Interviewer: The starting design is a minibinder against a bacterial RNA methyltransferase.

The target sequence is MAYDEGLSFRVEEILADTSAFIAKKMFGGIGYLFRGNMTCGVIQNALIVRLSQQDYQTALQKPNTRKFEMTGKEMRGWLLVDPDGTSDDNDLKNWINSALQFSATLPPK

The binder starts as MEIEIEEIDEEDMLVQFNMMNIAKPPLPEKHRKILFEIRDILKKNFDKVIAMAGIEKKNGVELGILVEKGGRYFAIKIDIEDEQ

The two are predicted to dock like this:
């Protein structure tokens, strides 16, 4: 398995109470798109979230978070949350709600 | 063998690039050889091969490749079945 399907199931349950999302399998994981813009996803056992710049800067100071980058080029607003940061259902809901708030500000593509 | 190609924007390319690099599963040597052969062909036909990854399947391998030509980005998916 390239990614944690238990985590992706939990994310999909949270998103089911919201506007229609498109789940898109990608190499190494899965992404969840709102109006063509990726809101969140799962890679290995980590959650991917896209946040506002303000929320991103705050979130980087929290435990169990790290930048979503591998080339030395920062993807501002994109964050990985490791399992200890998503194991609690309320924590997972809070991450996804923060990502939804940002995603709702983006023009459709 | 099945081949899919999708034009994607730069943001989607960067997301998939980072996901591929994070997920990099170990592959048997024969699948790495196939990846390298495909890379060499793609280098002749695209301006850049940005990234490649493989995911083992029950009866083969699924390859993911990101390429660029003329400022346009493409995600390529190749499904290869093992011979019996």
């Amino acid at each position: 398995m390239a990614y944690d399907e238990g985590l992706s199931f939990r994310v999909e349950e949270i998103l089911a109470d919201t506007s229609a999302f498109i789940a898109k399998k990608m190499f190494g994981g899965i992404g969840y798109l709102f109006r063509g813009n990726m809101t969140c996803g799962v890679i290995q056992n980590a959650l991917i979230v896209r946040l506002s710049q303000q929320d991103y800067q705050t979130a980087l100071q929290k435990p169990n978070t790290r930048k979503f980058e591998m080339t030395g080029k920062e993807m501002r607003g994109w964050l990985l949350v490791d399992p200890d940061g998503t194991s609690d259902d309320n924590d997972l809901k809070n991450w996804i709600n923060s990502a939804l708030q940002f995603s709702a500000t983006l023009p459709p593509k | 063998m099945e081949i899919e190609i999708e034009e994607i924007d730069e943001e989607d390319m960067l997301v998939q690039f980072n996901m591929m690099n994070i997920a990099k599963p170990p592959l048997p040597e024969k699948h790495r050889k196939i990846l390298f052969e495909i890379r060499d062909i793609l280098k002749k036909n695209f301006d850049k091969v940005i990234a490649m990854a493989g995911i083992e399947k029950k009866n083969g391998v699924e390859l993911g490749i990101l390429v660029e030509k003329g400022g346009r980005y493409f995600a390529i998916k190749i499904d290869i079945e093992d011979e019996q």

How does it sit?

Designer: The structures and outcomes here are all predictions, with no experimental measurements behind them. The binder's first helix lays V15 and M19 on a hydrophobic patch that includes target M26, I43, F68 and W78. Binder M20, I55 and E62 gather around target F27, while acidic binder residues pair with target K24, R50 and K109.

Interviewer: Binder I22, in the loop after that helix, packs against target I43, Q44, F68 and M70. Is I22N at least as good as the starting design?

Designer: No, its predicted binding falls short. Asparagine only grazes target Q44, and the backbone hydrogen bond to that residue goes. A small polar side chain probably cannot cover this greasy surface.

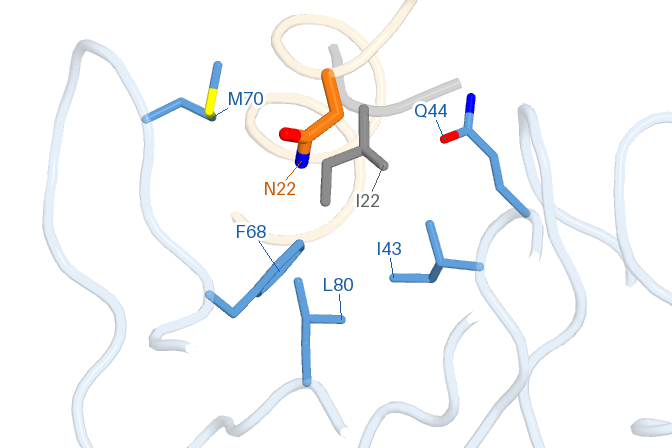
I22N near target I43, Q44, F68 and M70, with the old side chain gray, the new one orange and target residues blue. Here and below, any dashes link polar atoms that lie close in one sampled model; the text counts only contacts that most of the models share.

Interviewer: Helix residue M19 touches target M26, G29, I43, I48 and F68. What does M19W do?

Designer: Predicted binding is essentially unaltered. Tryptophan also reaches target F27, I30, M38 and V42, but binder V15 loses target M38 and F68, so the gains and losses may cancel.

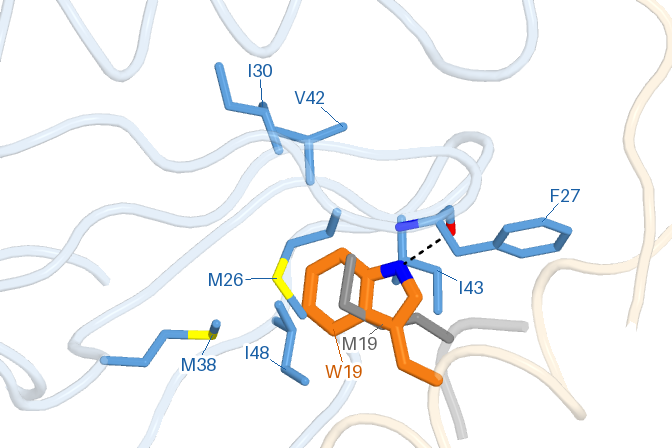
M19W among target M26, F27, I30, M38, V42, I43 and I48.

Interviewer: F17, on the same helix, rests against target T71. Does binding drop with F17H?

Designer: No, it is predicted to climb, and this mutant becomes the working design. Histidine keeps that contact, and binder E10 gains a salt bridge to target K73. A more polar ring may suit the threonine's surroundings.

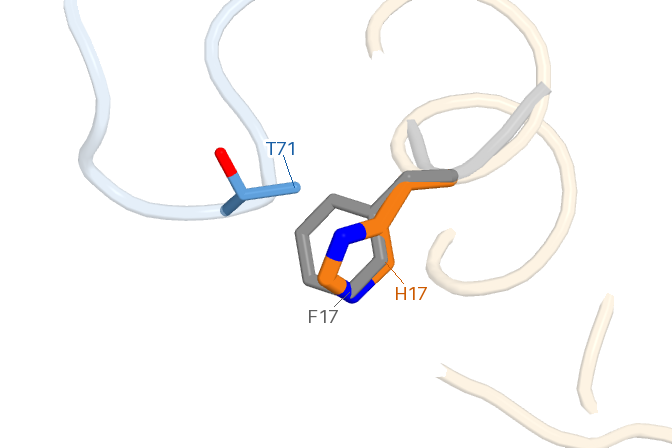
F17H beside target T71.

Interviewer: E62, on the third strand, now only brushes target F27. Where does E62H land?

Designer: On par in the predictions, so E62 stays. Histidine packs against target F27, but the bridge from binder E10 to target K73 disappears, perhaps offsetting that.

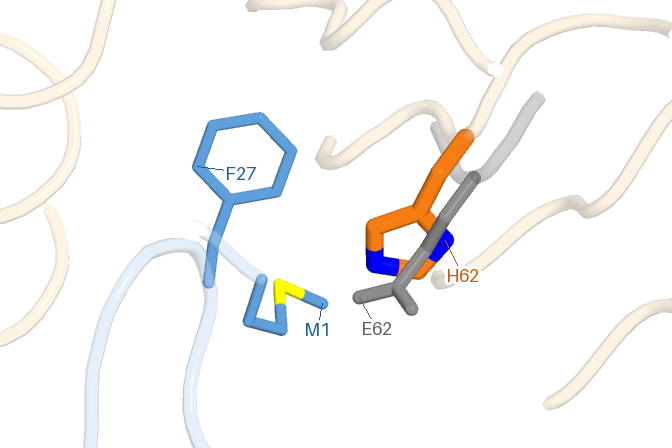
E62H with target M1 and F27.

Interviewer: H17 touches target T71, while M20 and second-strand A53 touch target F27. Would H17F+M20Q+A53P destabilise the complex?

Designer: Yes, severely, by prediction. Q20 still meets target F27, but F17 and P53 have no lasting target contact. Proline may disrupt the strand, though the three mutations cannot be judged separately here.

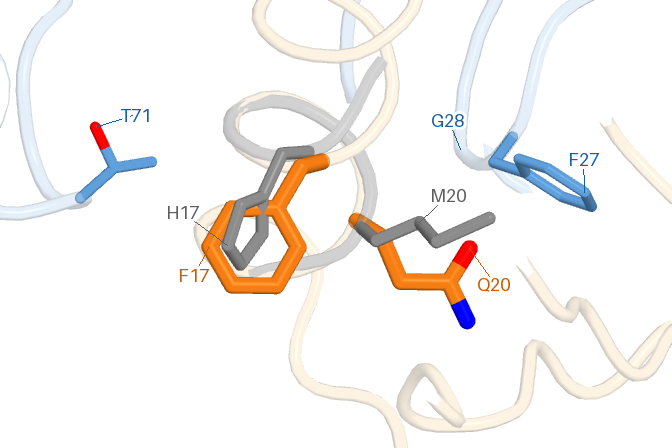
M20Q and H17F with target F27, G28 and T71.

Interviewer: Loop residue A23 grazes target G28, I43 and Q44, E62 grazes target F27, and fourth-strand K77 has no stable contact. Does A23G+E62Q+K77L measure up to the working design?

Designer: It is predicted to surpass it, and all three mutations carry forward. Q62 packs against target F27 and hydrogen-bonds to the backbone of target G28. L77 covers target K25, M26 and F27, while G23 only skims target Q44. Better enclosure of the phenylalanine plausibly helps, but this mutant cannot apportion credit.

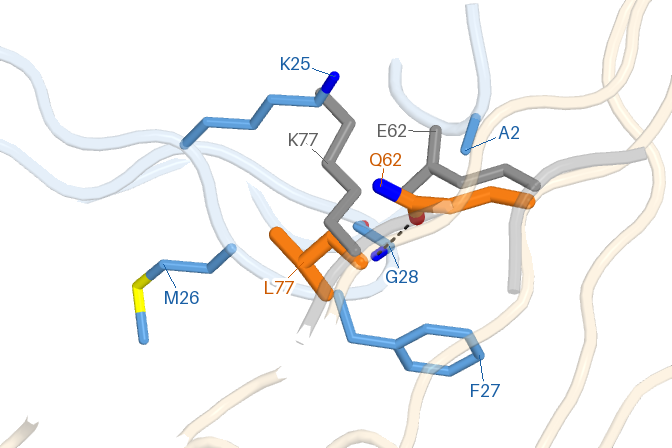
E62Q and K77L near target A2, K25, M26, F27 and G28, with the old binder laid onto the new pose.

Interviewer: Third-strand L63 makes only glancing contact with target F27. How would you characterise L63M?

Designer: Neutral for predicted binding, so leucine stays. Methionine is just as marginal to the interface, and is probably a close enough substitute in the strand.

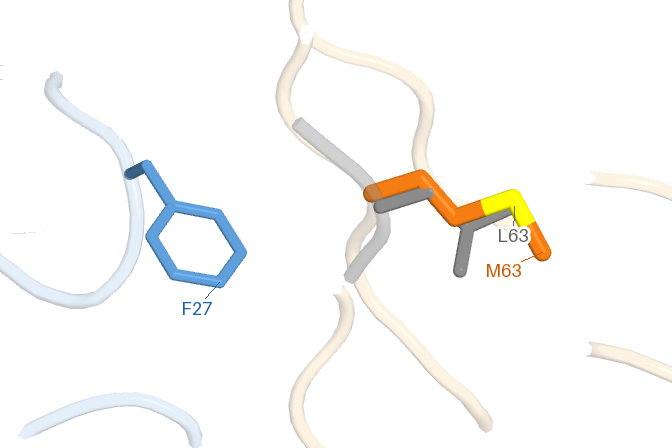
L63M near target F27.

Interviewer: Q62 holds target F27 and the backbone of target G28. Does reverting it, Q62E, lower binding?

Designer: Yes, predicted binding drops. Glutamate keeps both contacts and adds a salt bridge to target K25, but binder E4 loses its own bridge to that lysine. The acids may compete, and a charge may be costly beside the ring. So glutamine contributes in its own right.

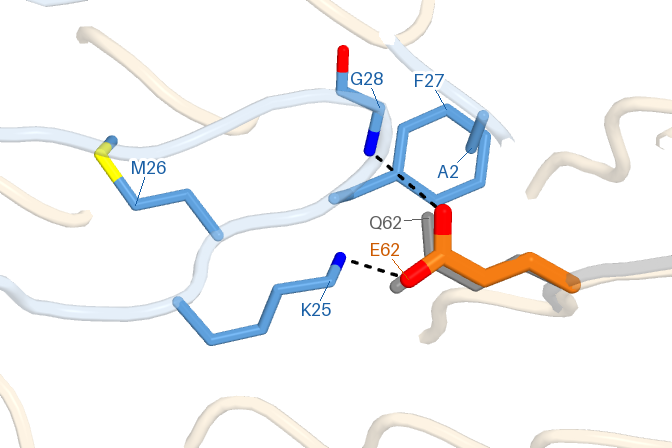
Q62E with target A2, K25, M26, F27 and G28.

Interviewer: G64, in that strand, lies just within reach of target F27. Where does G64M rank?

Designer: Far below the working design in predicted binding. Methionine packs against the ring, but the bridges from binder E4 and D12 to target K25 and K24 vanish. Glycine may be leaving space that the phenylalanine needs.

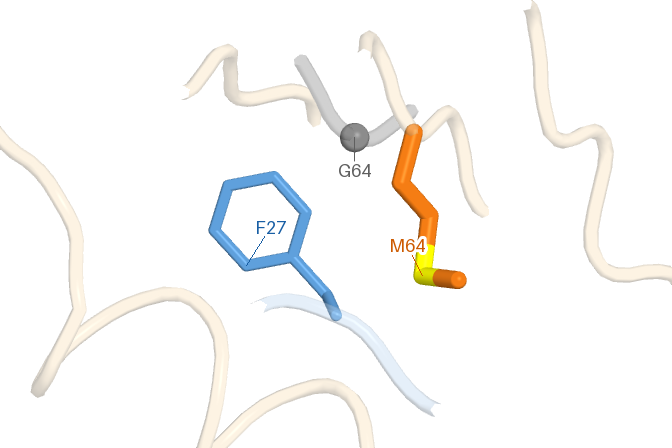
G64M beside target F27.

Interviewer: Helix residue L14 leans on target M75. Would you expect L14E to destabilise the complex?

Designer: No, the complex is likely stabilised, and this becomes the working design. Glutamate still packs against target M75 and adds a salt bridge to target K73, apparently satisfying both neighbours.

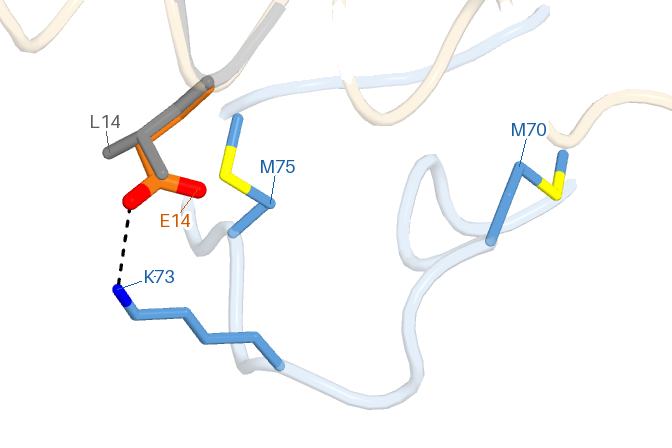
L14E with target M70, K73 and M75.

Interviewer: V15 nestles among target M26, M38, F68 and W78. Is V15I at least its equal?

Designer: No, it is predicted to fall far short. Isoleucine keeps those partners and adds target M75, but binder H17 and N18 lose their hold on target T71. One extra carbon in a snug site may displace the helix.

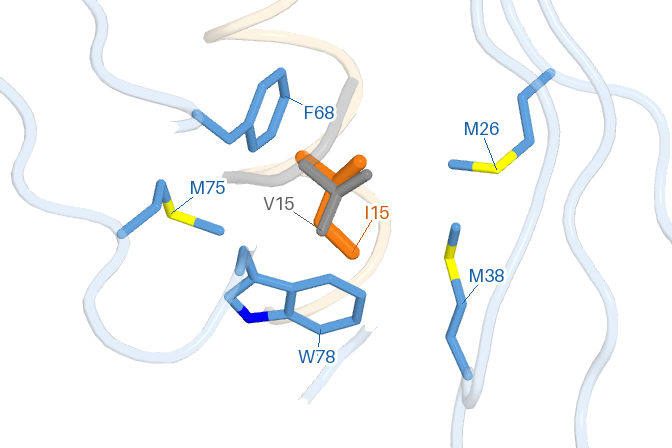
V15I among target M26, M38, F68, M75 and W78.

Interviewer: Helix residue N18 touches target F68 and M70 and hydrogen-bonds to the backbone at target M70 and T71. What is the effect of N18Q?

Designer: Neutral in the predictions, so N18 stays. Glutamine keeps both backbone bonds, adds another to target T71 and reaches target E69 and M75. Either amide seems to supply what matters.

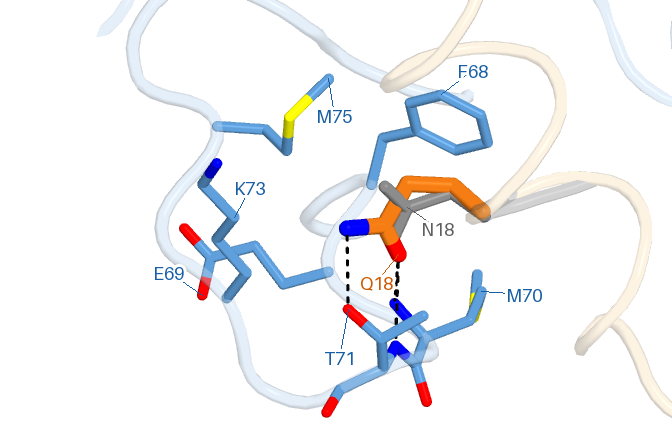
N18Q with target F68, E69, M70, T71, K73 and M75.

Interviewer: E14 pairs with target K73 and rests on target M75. Does binding drop with E14Q?

Designer: Yes, the predicted drop is steep. Glutamine still touches target M75, but the salt bridge goes, as do the helix's contacts with target T71. The shapes are so alike that charge is the likely difference.

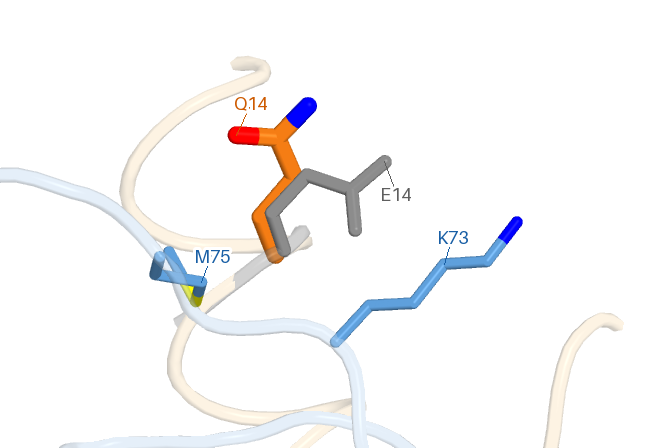
E14Q beside target K73 and M75.

Interviewer: Back to Q62, against target F27 and G28. Where does Q62N land?

Designer: Far below the working design, as modelled. Asparagine merely brushes target A2 and F27 and loses the backbone hydrogen bond. It has the same amide, but probably lacks the reach.

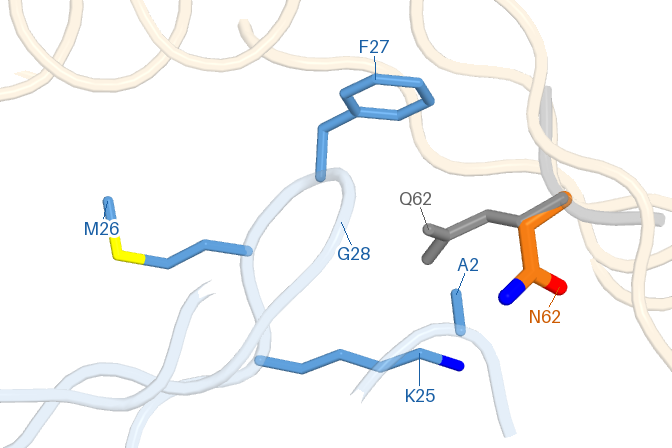
Q62N with target A2, K25, M26, F27 and G28.

Interviewer: Would L63I, at that glancing contact with target F27, destabilise the complex?

Designer: Yes, the complex is likely less stable. Isoleucine grazes the ring just as leucine does, so its own contacts don't explain this. Branching next to the backbone, which leucine and methionine lack, may alter the binder's packing.

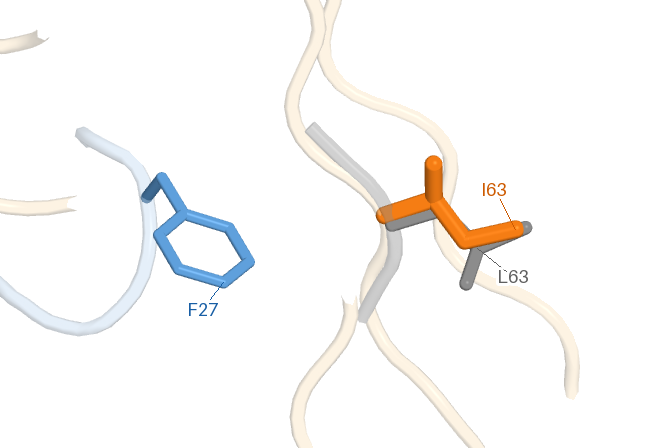
L63I near target F27.

Interviewer: Helix residue Q16 touches target M26 and hydrogen-bonds to the backbone of target F27. Does Q16Y keep up with the working design?

Designer: Yes, it matches it in predicted binding, and Q16 stays. Tyrosine gives up the hydrogen bond and packs against both residues, seemingly an even trade.

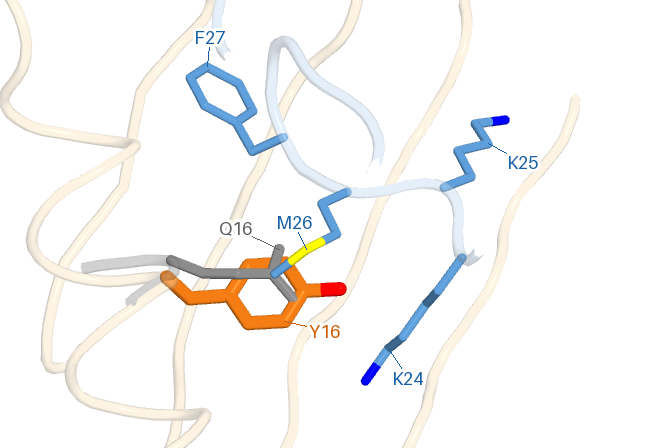
Q16Y with target K24, K25, M26 and F27.

Interviewer: How about G64L, where glycine just skims target F27?

Designer: Strongly unfavourable for predicted binding. Leucine presses on the ring, and binder Q16 loses its bond to that residue's backbone. As with methionine, crowding is the likely cause.

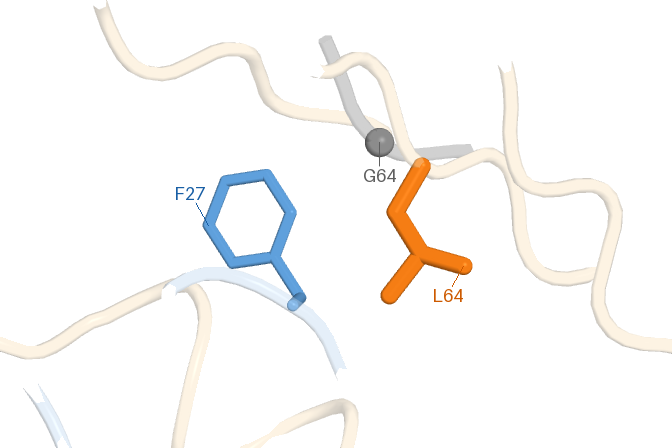
G64L beside target F27.

Interviewer: The binder's own K24, in the loop after the helix, lies against target F27. Does K24E weaken binding?

Designer: Yes, predicted binding declines. Glutamate makes no lasting target contact, probably because it offers less hydrocarbon to lay against the ring.

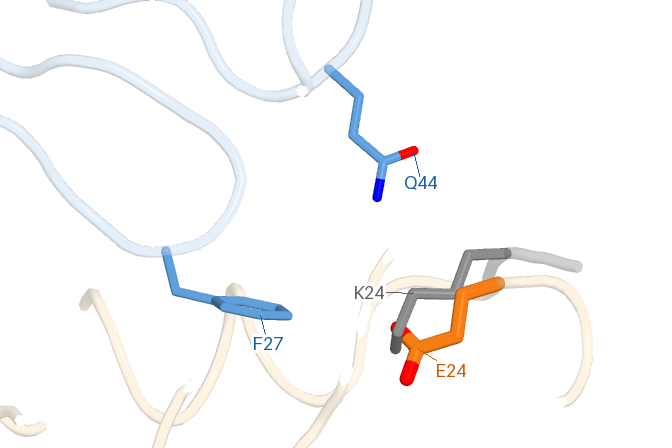
Binder K24E near target F27 and Q44.

Interviewer: And where does K24Y, at that same contact, land?

Designer: Level in the predictions, so lysine stays. Tyrosine packs against target F27 and Q44, suggesting that covering the ring matters more here than positive charge.

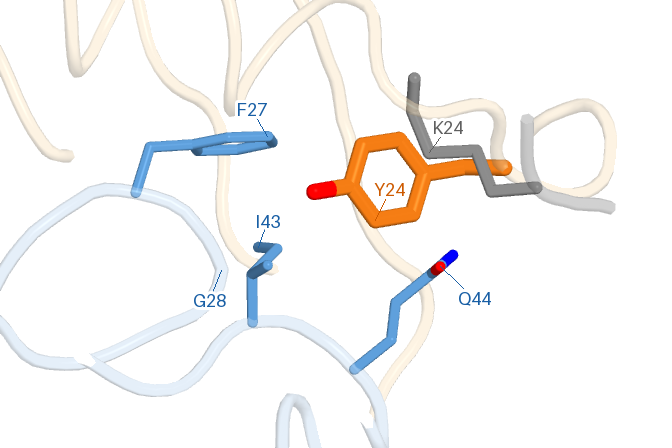
Binder K24Y with target F27, G28, I43 and Q44.

Interviewer: Which design is best overall?

Designer: The one carrying L14E+F17H+A23G+E62Q+K77L. It is predicted to bind far better than the starting design, with a confidently modelled interface.

Its sequence is MEIEIEEIDEEDMEVQHNMMNIGKPPLPEKHRKILFEIRDILKKNFDKVIAMAGIEKKNGVQLGILVEKGGRYFAILIDIEDEQ

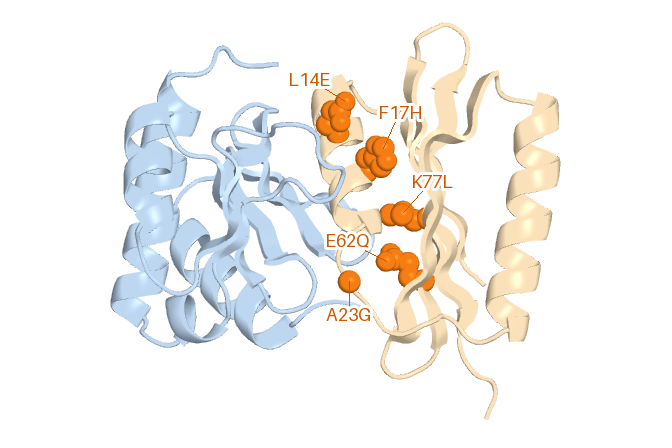
The whole final complex, with the target pale blue, the binder pale orange and side chains that differ from the start as orange spheres.

Interviewer: What does this target want from a binder?

Designer: The predictions favor a helix closely fitted to the hydrophobic patch: valine at binder position 15, methionine or tryptophan at 19, and isoleucine at 22 just beyond it. They favor an amide at 18 for the target backbone, histidine over phenylalanine at 17, and glutamate at 14 for target K73. Other acids along the rim meet target K24, K25, R50 and K109.

They also favor enclosing target F27 while leaving it room, with glutamine at binder position 62, glycine at 64, and lysine or tyrosine at 24. Binder M20, A53, I55 and L77 complete that enclosure, though none is tested alone.

They argue against extra bulk at binder positions 15 and 64, asparagine at 22 or 62, glutamate at 24 or 62, isoleucine at 63, and losing the charge at 14. Added contacts often bring no predicted gain, especially when existing ones are lost in exchange.